Target, an antibiotic biosynthesis monooxygenase family protein from Streptosporangiaceae: MSAGEPGVRVLVYHRAPEGEEFEEAYRRAADLLAGTEGLLRHELLHSPGHHELYLLVMDWADRDAFTGWEQALRHAHHPSPLRRYQDRSRPGGHYEIHLLVSPDGNTT

Starting design, a 69-residue minibinder: ERKIKSKKIYRIILNGRTYYIILIRYDDDDDDDDVSVIIADANGRALVEYGFFDYEPAKALVARLRALQ

Backbone model:
């Protein structure tokens, strides 16, 4: 089995005072994400010490898969069910793209 | 796909280590901005990329990072 391409992990920060409403929006977003080219996995994290904070974590085959998806969403006029919850007040960015470092030391 | 409108690179030193902050604006006809702030190590390896839909918060992040040195 050959090693796959280096992946990226994308973190998208959300703030949602109404957790049940947000989690329903995530279920709808998950339906739309199903089958997306290059998306390997996604999960939603909730911060136990910060009730309103949610973190969407997505694993993508590569950066271009994510940026292509994001570009398609912004130009297709399809609002993500999660868009209104994005924490645009966060001073460290609205989302982050992290390179995944394998145990074999493969960063370039 | 995306065309770079502008790219600015800042060198900072934190705790004796060199980092680069790379501010990229992409050329896009969309209503929102398309901006990246990339932090790279001394070897140019990207460590993290912060994405923004607004240019002003991206500039603010760069300013805050530069103020840390």
């Amino acid at each position: 089995m050959s090693a796959g391409e280096p992946g990226v992990r994308v973190l998208v920060y959300h703030r949602a005072p109404e957790g049940e409403e947000f989690e329903e929006a995530y279920r709808r977003a998950a339906d739309l994400l199903a089958g997306t080219e290059g998306l390997l996995r996604h999960e939603l994290l909730h911060s136990p010490g910060h009730h309103e904070l949610y973190l969407l974590v997505m694993d993508w085959a590569d950066r271009d898969a994510f940026t292509g998806w994001e570009q398609a969403l912004r130009h297709a006029h399809h609002p993500s069910p999660l868009r209104r919850y994005q924490d645009r007040s966060r001073p460290g960015g609205h989302y982050e793209i992290h390179l995944l470092v394998s145990p074999d030391g493969n960063t370039t | 796909e995306r065309k770079i409108k502008s790219k600015k690179i800042y060198r900072i030193i934190l705790n004796g280590r060199t980092y680069y902050i790379i501010l990229i604006r992409y050329d896009d006809d969309d209503d929102d901005d398309d901006v990246s702030v990339i932090i790279a190590d001394a070897n140019g390896r990207a460590l993290v990329e912060y994405g923004f839909f607004d240019y002003e918060p991206a500039k603010a992040l760069v300013a805050r990072l530069r103020a840390l040195q």

The site centers on a target strand, His94 to Leu99, which pairs with the binder's fourth strand. Beside it lie a target loop that includes Gln86 and Arg88 to Gly93, and helical positions including Arg63, Glu70, Gln71, Arg74 and Arg83. All structures and outcomes are in silico predictions, based on a modelled interface rather than on measurement.

## Mutant 1: L61H

Binder Leu61, in the helix, only grazes target Pro91 and Gly92. Histidine here ranks far better and is carried forward. It rests against Gly92, while binder Glu49 gains a hydrogen bond to target Tyr95 and binder Arg45 meets target Leu99. The gain may reflect better seating of the whole interface.

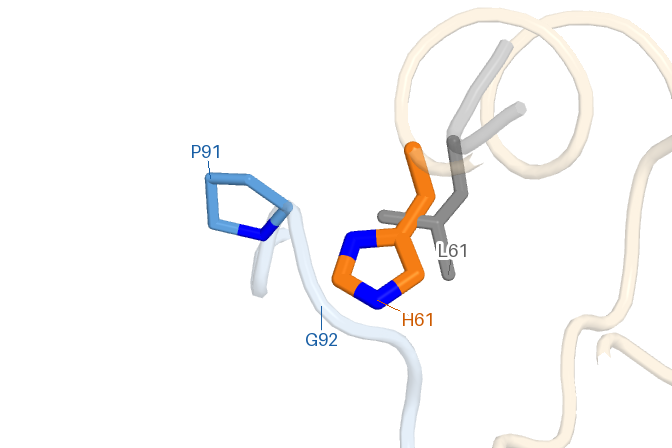
L61H near target Pro91 and Gly92, with the old side chain gray, the new one orange and target residues blue. Only one of the repeated predictions is pictured each time, with dashes for its possible hydrogen bonds; a bond that most other predictions lack is treated as absent in the text.

## Mutant 2: D34I

In the working design, binder Asp34 forms a salt bridge with target Arg74. The edit is predicted to be severely damaging. Isoleucine still touches Arg74 but cannot balance its charge, a likely cost even though binder Asp32 takes up a bridge to it.

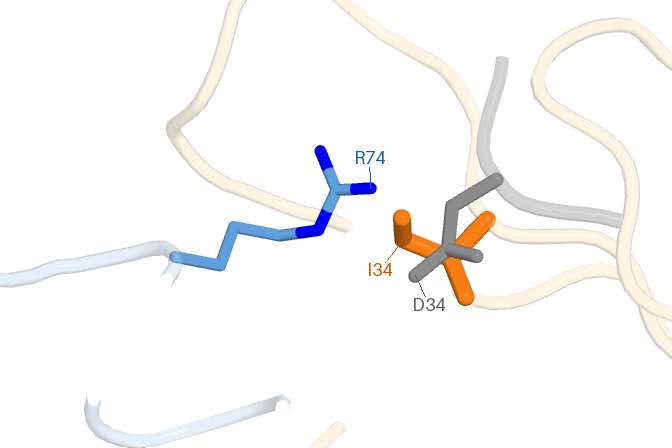
D34I with target Arg74.

## Mutant 3: E49D

Binder Glu49 forms a salt bridge with target Arg63, hydrogen-bonds to Tyr95, and lies against Tyr95 and Ile97. Aspartate ranks worse. Backbone pairing and packing with Ile97 survive, but the Arg63 and Tyr95 contacts vanish, suggesting that the shorter acid cannot reach them.

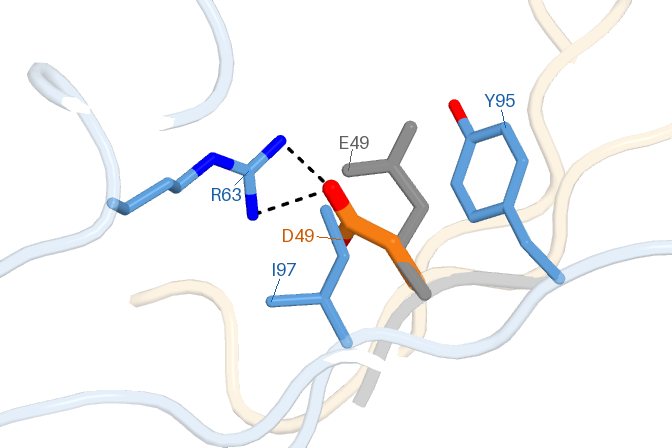
E49D with target Arg63, Tyr95 and Ile97.

## Mutant 4: S36G

Binder Ser36, in the third strand, brushes target Tyr95. Glycine is predicted to be tolerated, with about the same rank, and is not retained. It makes no lasting target contact, so the serine's light touch probably contributes little at this stage.

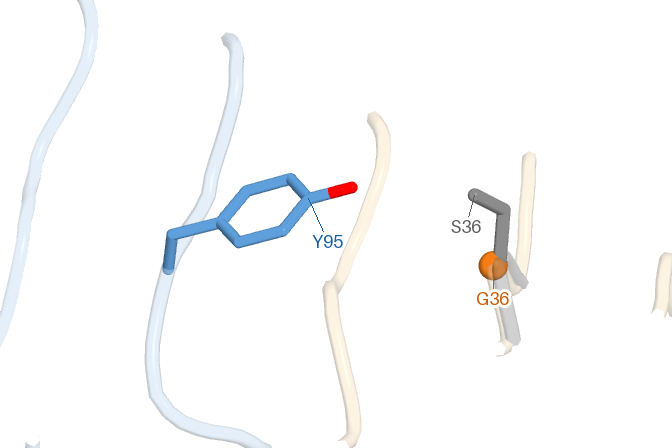
S36G near target Tyr95.

## Mutant 5: F53Y

Binder Phe53, just past the fourth strand, sits against target Gln86, Arg88 and His94. Tyrosine leaves the rank essentially unchanged, and phenylalanine stays. The ring still meets Arg88 and His94, adding contact with Arg74 and a hydrogen bond to Gln86. Either aromatic side chain appears to suit this spot.

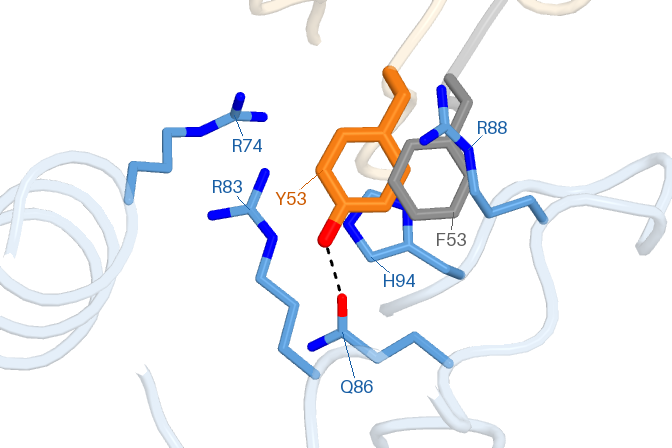
F53Y with target Arg74, Arg83, Gln86, Arg88 and His94.

## Mutant 6: P57M

Binder Pro57, in the helix, makes marginal contact with target Pro91. Methionine is predicted to be advantageous and joins the working design. It skims the target loop from Arg88 to Pro91, and binder Ser36 gains a hydrogen bond to Tyr95. Longer reach or a more regular helix could be responsible.

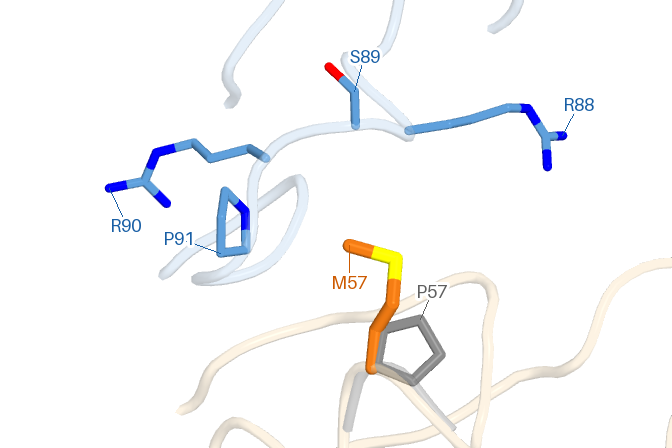
P57M beside target Arg88, Ser89, Arg90 and Pro91.

## Mutant 7: M57K

This edit replaces binder Met57, which lightly touches that same loop. The mutant ranks worse. Lysine makes equally faint contacts but brings positive charge near target Arg88 and Arg90, which may explain the preference for methionine.

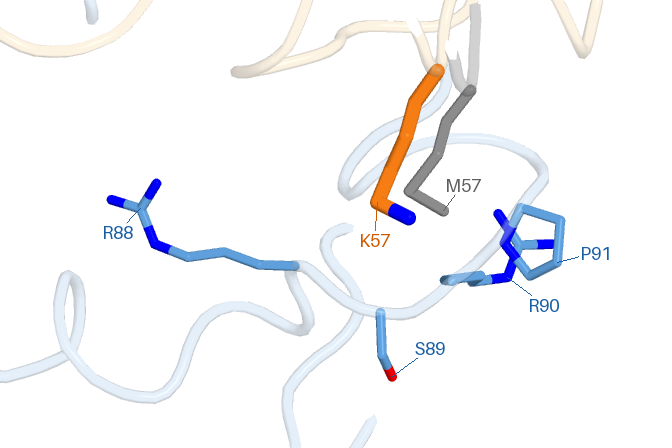
M57K beside target Arg88, Ser89, Arg90 and Pro91.

## Mutant 8: E49K

Binder Glu49, the partner of target Arg63 and Tyr95, becomes lysine. The rank falls sharply. Lysine still lies against Tyr95 and Ile97, but the salt bridge and the Tyr95 hydrogen bond disappear, and its charge probably repels Arg63.

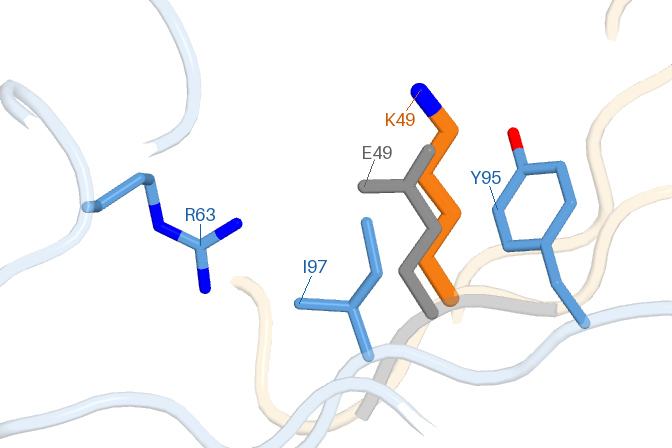
E49K with target Arg63, Tyr95 and Ile97.

## Mutant 9: V48K/H61Q

Binder Val48 rests on target His98, and His61 now only grazes Pro91 and Gly92. Together the edits rank far worse. Lys48 keeps the His98 contact and adds a salt bridge to target Glu96, while Gln61 meets Gly92. These contacts do not explain the drop, and neither edit is tested alone.

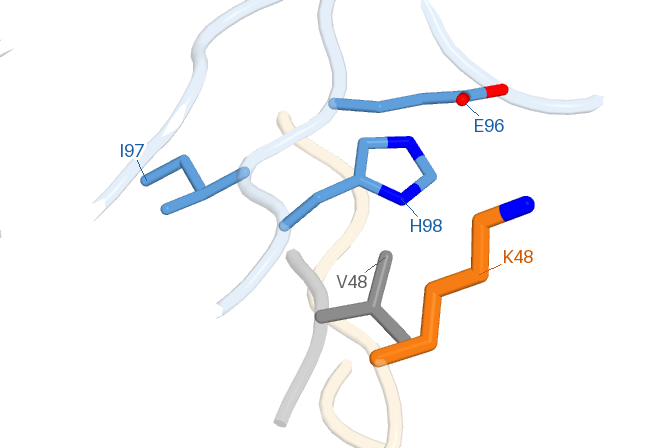
V48K with target Glu96, Ile97 and His98.

## Mutant 10: F53L

In the working design, binder Phe53 nestles among target Arg83, Gln86, Arg88 and His94. Leucine is predicted to be damaging. It reaches only Arg88 and His94, so a broad, flat ring probably fills this space better than a smaller branched chain.

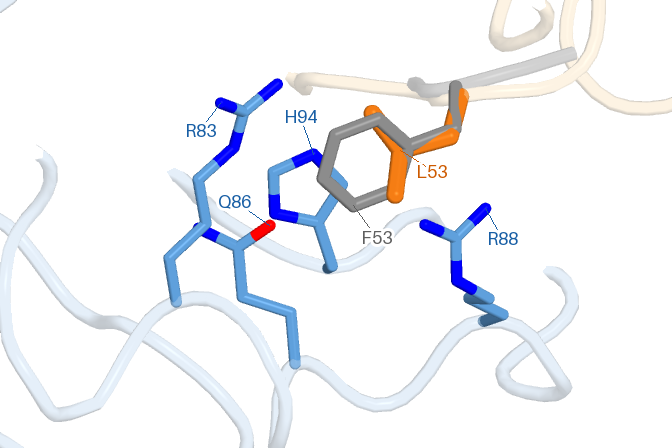
F53L with target Arg83, Gln86, Arg88 and His94.

## Mutant 11: R45K/F53M

Binder Arg45 leans on target Leu99, while Phe53 contacts Arg83, Gln86, Arg88 and His94. This pair ranks worse. Lys45 preserves the Leu99 contact, but Met53, like leucine, loses Arg83 and Gln86. That fits a preference for an aromatic ring, although the lysine may also contribute.

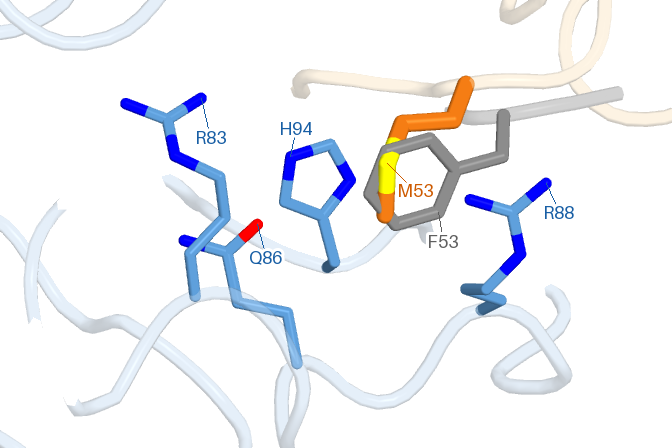
F53M with target Arg83, Gln86, Arg88 and His94.

## Mutant 12: R45A

Binder Arg45, in the loop before the fourth strand, is trimmed from the side chain that reaches target Leu99 to a methyl group. Heavy damage is predicted. Alanine has no stable target contact, suggesting that arginine's long aliphatic stem usefully covers the leucine.

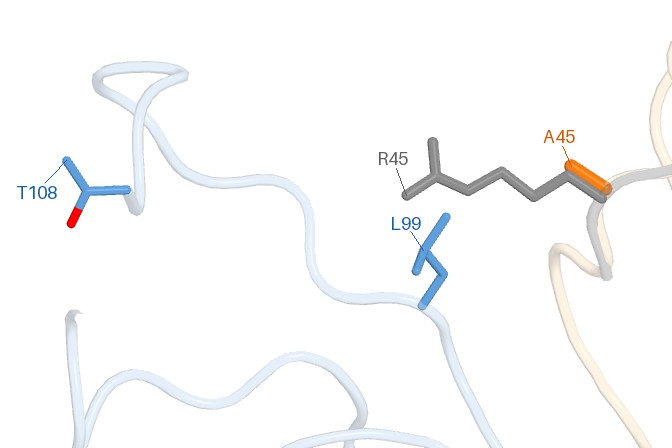
R45A with target Leu99 and Thr108.

## Mutant 13: D33E/I39V

Neither binder Asp33, in an acidic loop, nor Ile39, in the third strand, contacts the target consistently. The mutant ranks better, and both edits enter the working design. The new residues also lack persistent target contacts, so the interface offers no explanation, and neither edit can be credited alone.

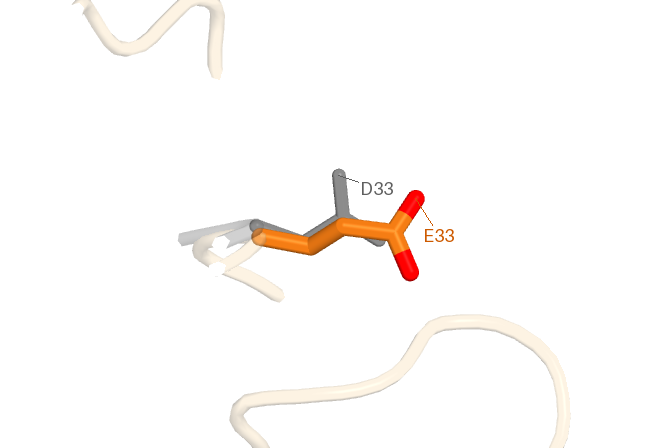
D33E, with no target residue close enough to be drawn.

## Mutant 14: G51M

Binder Gly51 pairs through its backbone with target His94 and Tyr95. With methionine, the design ranks worse. The pairing persists and the side chain presses on both residues, but binder Ser36 and Glu49 lose their hydrogen bonds to Tyr95. The added bulk may disturb that arrangement.

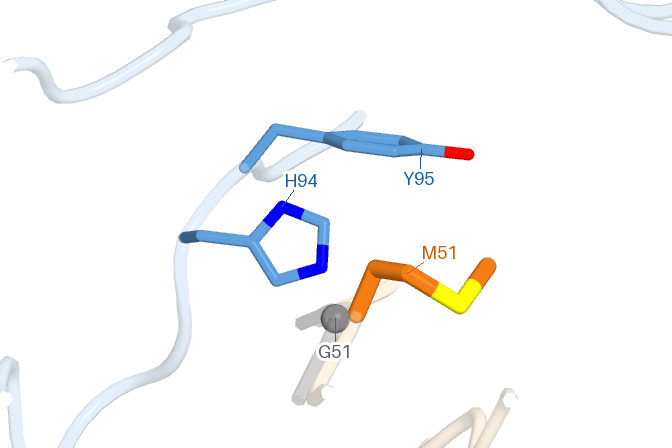
G51M with target His94 and Tyr95.

## Mutant 15: E1D/R2Y

At the binder's N-terminus, Glu1 brushes target Gln71, and Arg2 lies against target Arg74 despite their like charges. The combination is predicted to be damaging. Asp1 grazes target His75, while Tyr2 rests on Arg74 and hydrogen-bonds to it. These seemingly favorable changes leave the result unexplained.

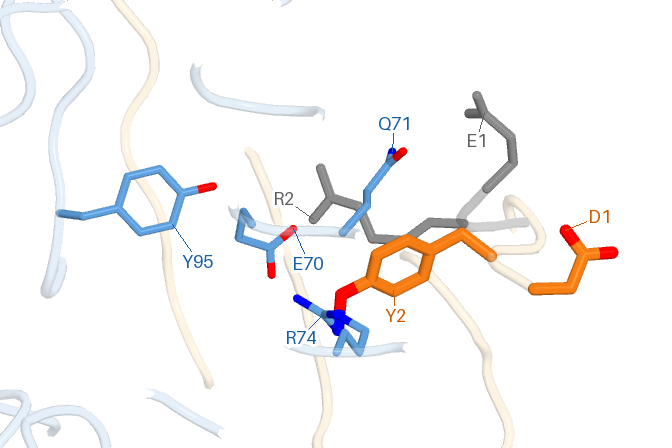
E1D/R2Y with target Glu70, Gln71, Arg74 and Tyr95.

## Mutant 16: L47F

Binder Leu47 pairs with target Leu99 through backbone hydrogen bonding. Phenylalanine lowers the rank. It maintains the pairing and adds side-chain contact with Leu99, so no lost contact accounts for the result; the ring may fit the binder's own fold less well.

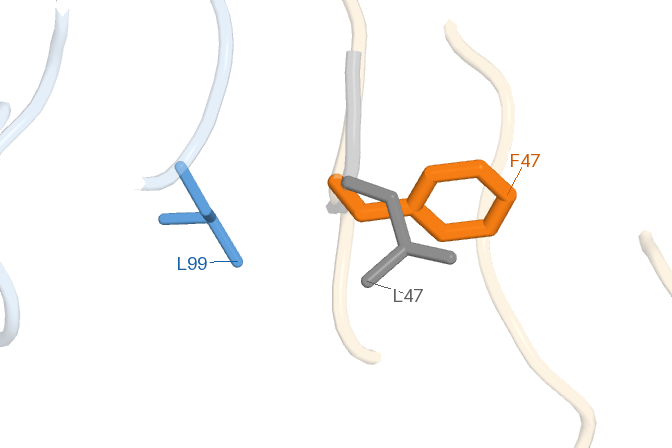
L47F with target Leu99.

## Mutant 17: E49N

Binder Glu49, which links target Arg63 and Tyr95, becomes a shorter, neutral amide. This mutant ranks far worse. Asparagine keeps only the Ile97 contacts, as aspartate does, and its larger penalty suggests that negative charge helps even without a direct salt bridge.

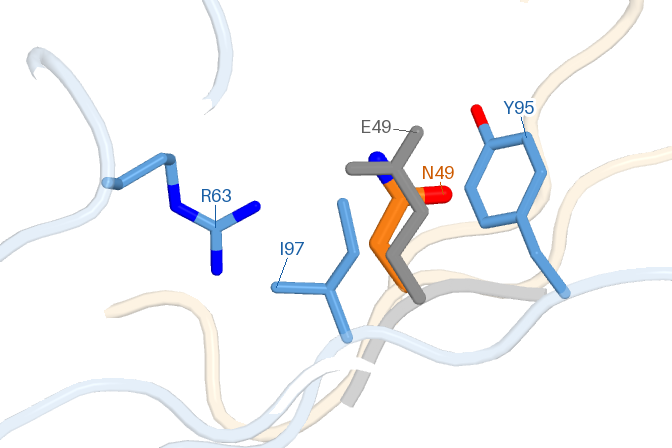
E49N with target Arg63, Tyr95 and Ile97.

## Mutant 18: E49R

Arginine replaces binder Glu49, the acid paired with target Arg63. The edit is predicted to be strongly damaging. Arg49 retains the Tyr95 and Ile97 contacts and forms a salt bridge with target Glu70. That bridge apparently cannot make up for exchanging Arg63's acidic partner for another positive charge.

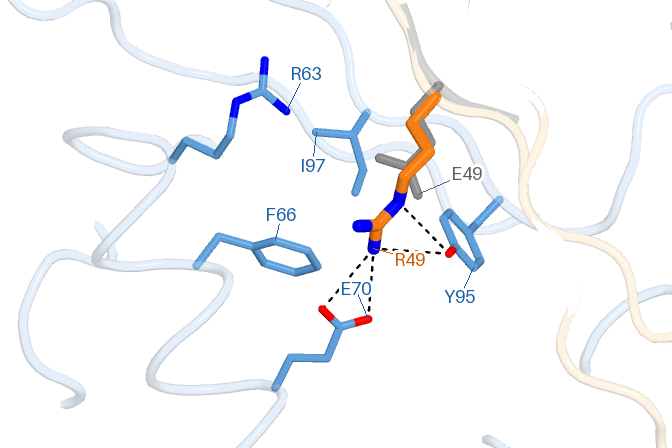
E49R with target Arg63, Phe66, Glu70, Tyr95 and Ile97.

## Mutant 19: E49L/H61W

Binder Glu49 engages target Arg63, Tyr95 and Ile97, while His61 skims Pro91 and Gly92. The double mutant ranks far worse. Leu49 keeps the packing but loses the salt bridge and Tyr95 hydrogen bond. Trp61 settles on Pro91 and Gly92, and binder Arg64 loses its hydrogen bond to the Pro91 backbone. Losing the glutamate is a plausible cause, but the edits are not separated.

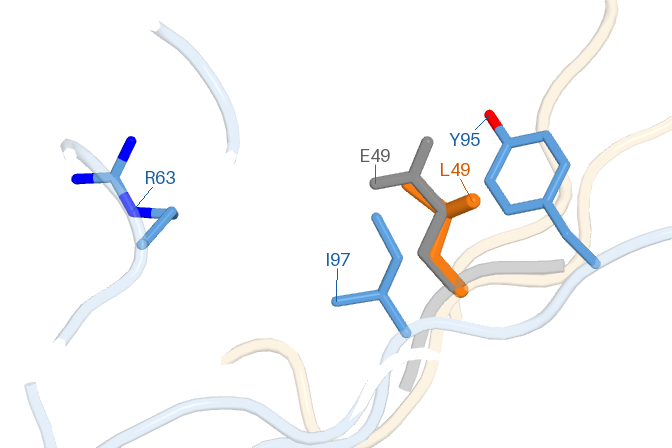
E49L with target Arg63, Tyr95 and Ile97.

## Final design

The best design is mutant 13, which carries D33E/I39V/P57M/L61H. It ranks far better than the start, and its interface is predicted with confidence.

Final sequence: ERKIKSKKIYRIILNGRTYYIILIRYDDDDDDEDVSVIVADANGRALVEYGFFDYEMAKAHVARLRALQ

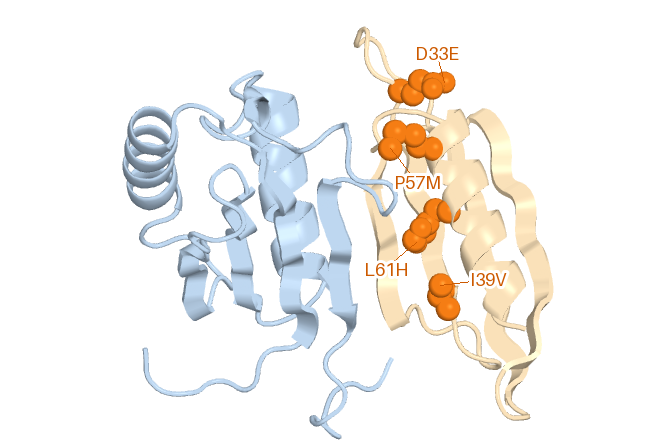
The final complex, with the target pale blue, the binder pale orange and side chains that differ from the start shown as orange spheres.

## What the predictions favor

The predictions favor a binder strand, residues 47 to 51, paired with target His94 to Leu99. Binder position 49 wants glutamate, apparently for both its charge and its reach to target Arg63 and Tyr95; shorter, neutral and basic replacements all rank lower. Glycine is preferred to methionine at 51, and leucine to phenylalanine at 47.

On either side of the strand, the binder does best with an aromatic ring at 53, against target Arg88 and His94, and a long side chain such as arginine at 45, over target Leu99. Facing the target's Arg88 to Gly92 loop, histidine outranks leucine at binder position 61, and methionine outranks proline and lysine at 57.

Acidic binder residues suit the site's arginines: Asp34 is much preferred to isoleucine, and in the final model Asp30 and Asp32 pair with target Arg83 and Arg88. The predictions argue against positive charge at 49 or 57, against trimming 45 or 53, and against assuming that extra bulk or a new salt bridge will improve a design.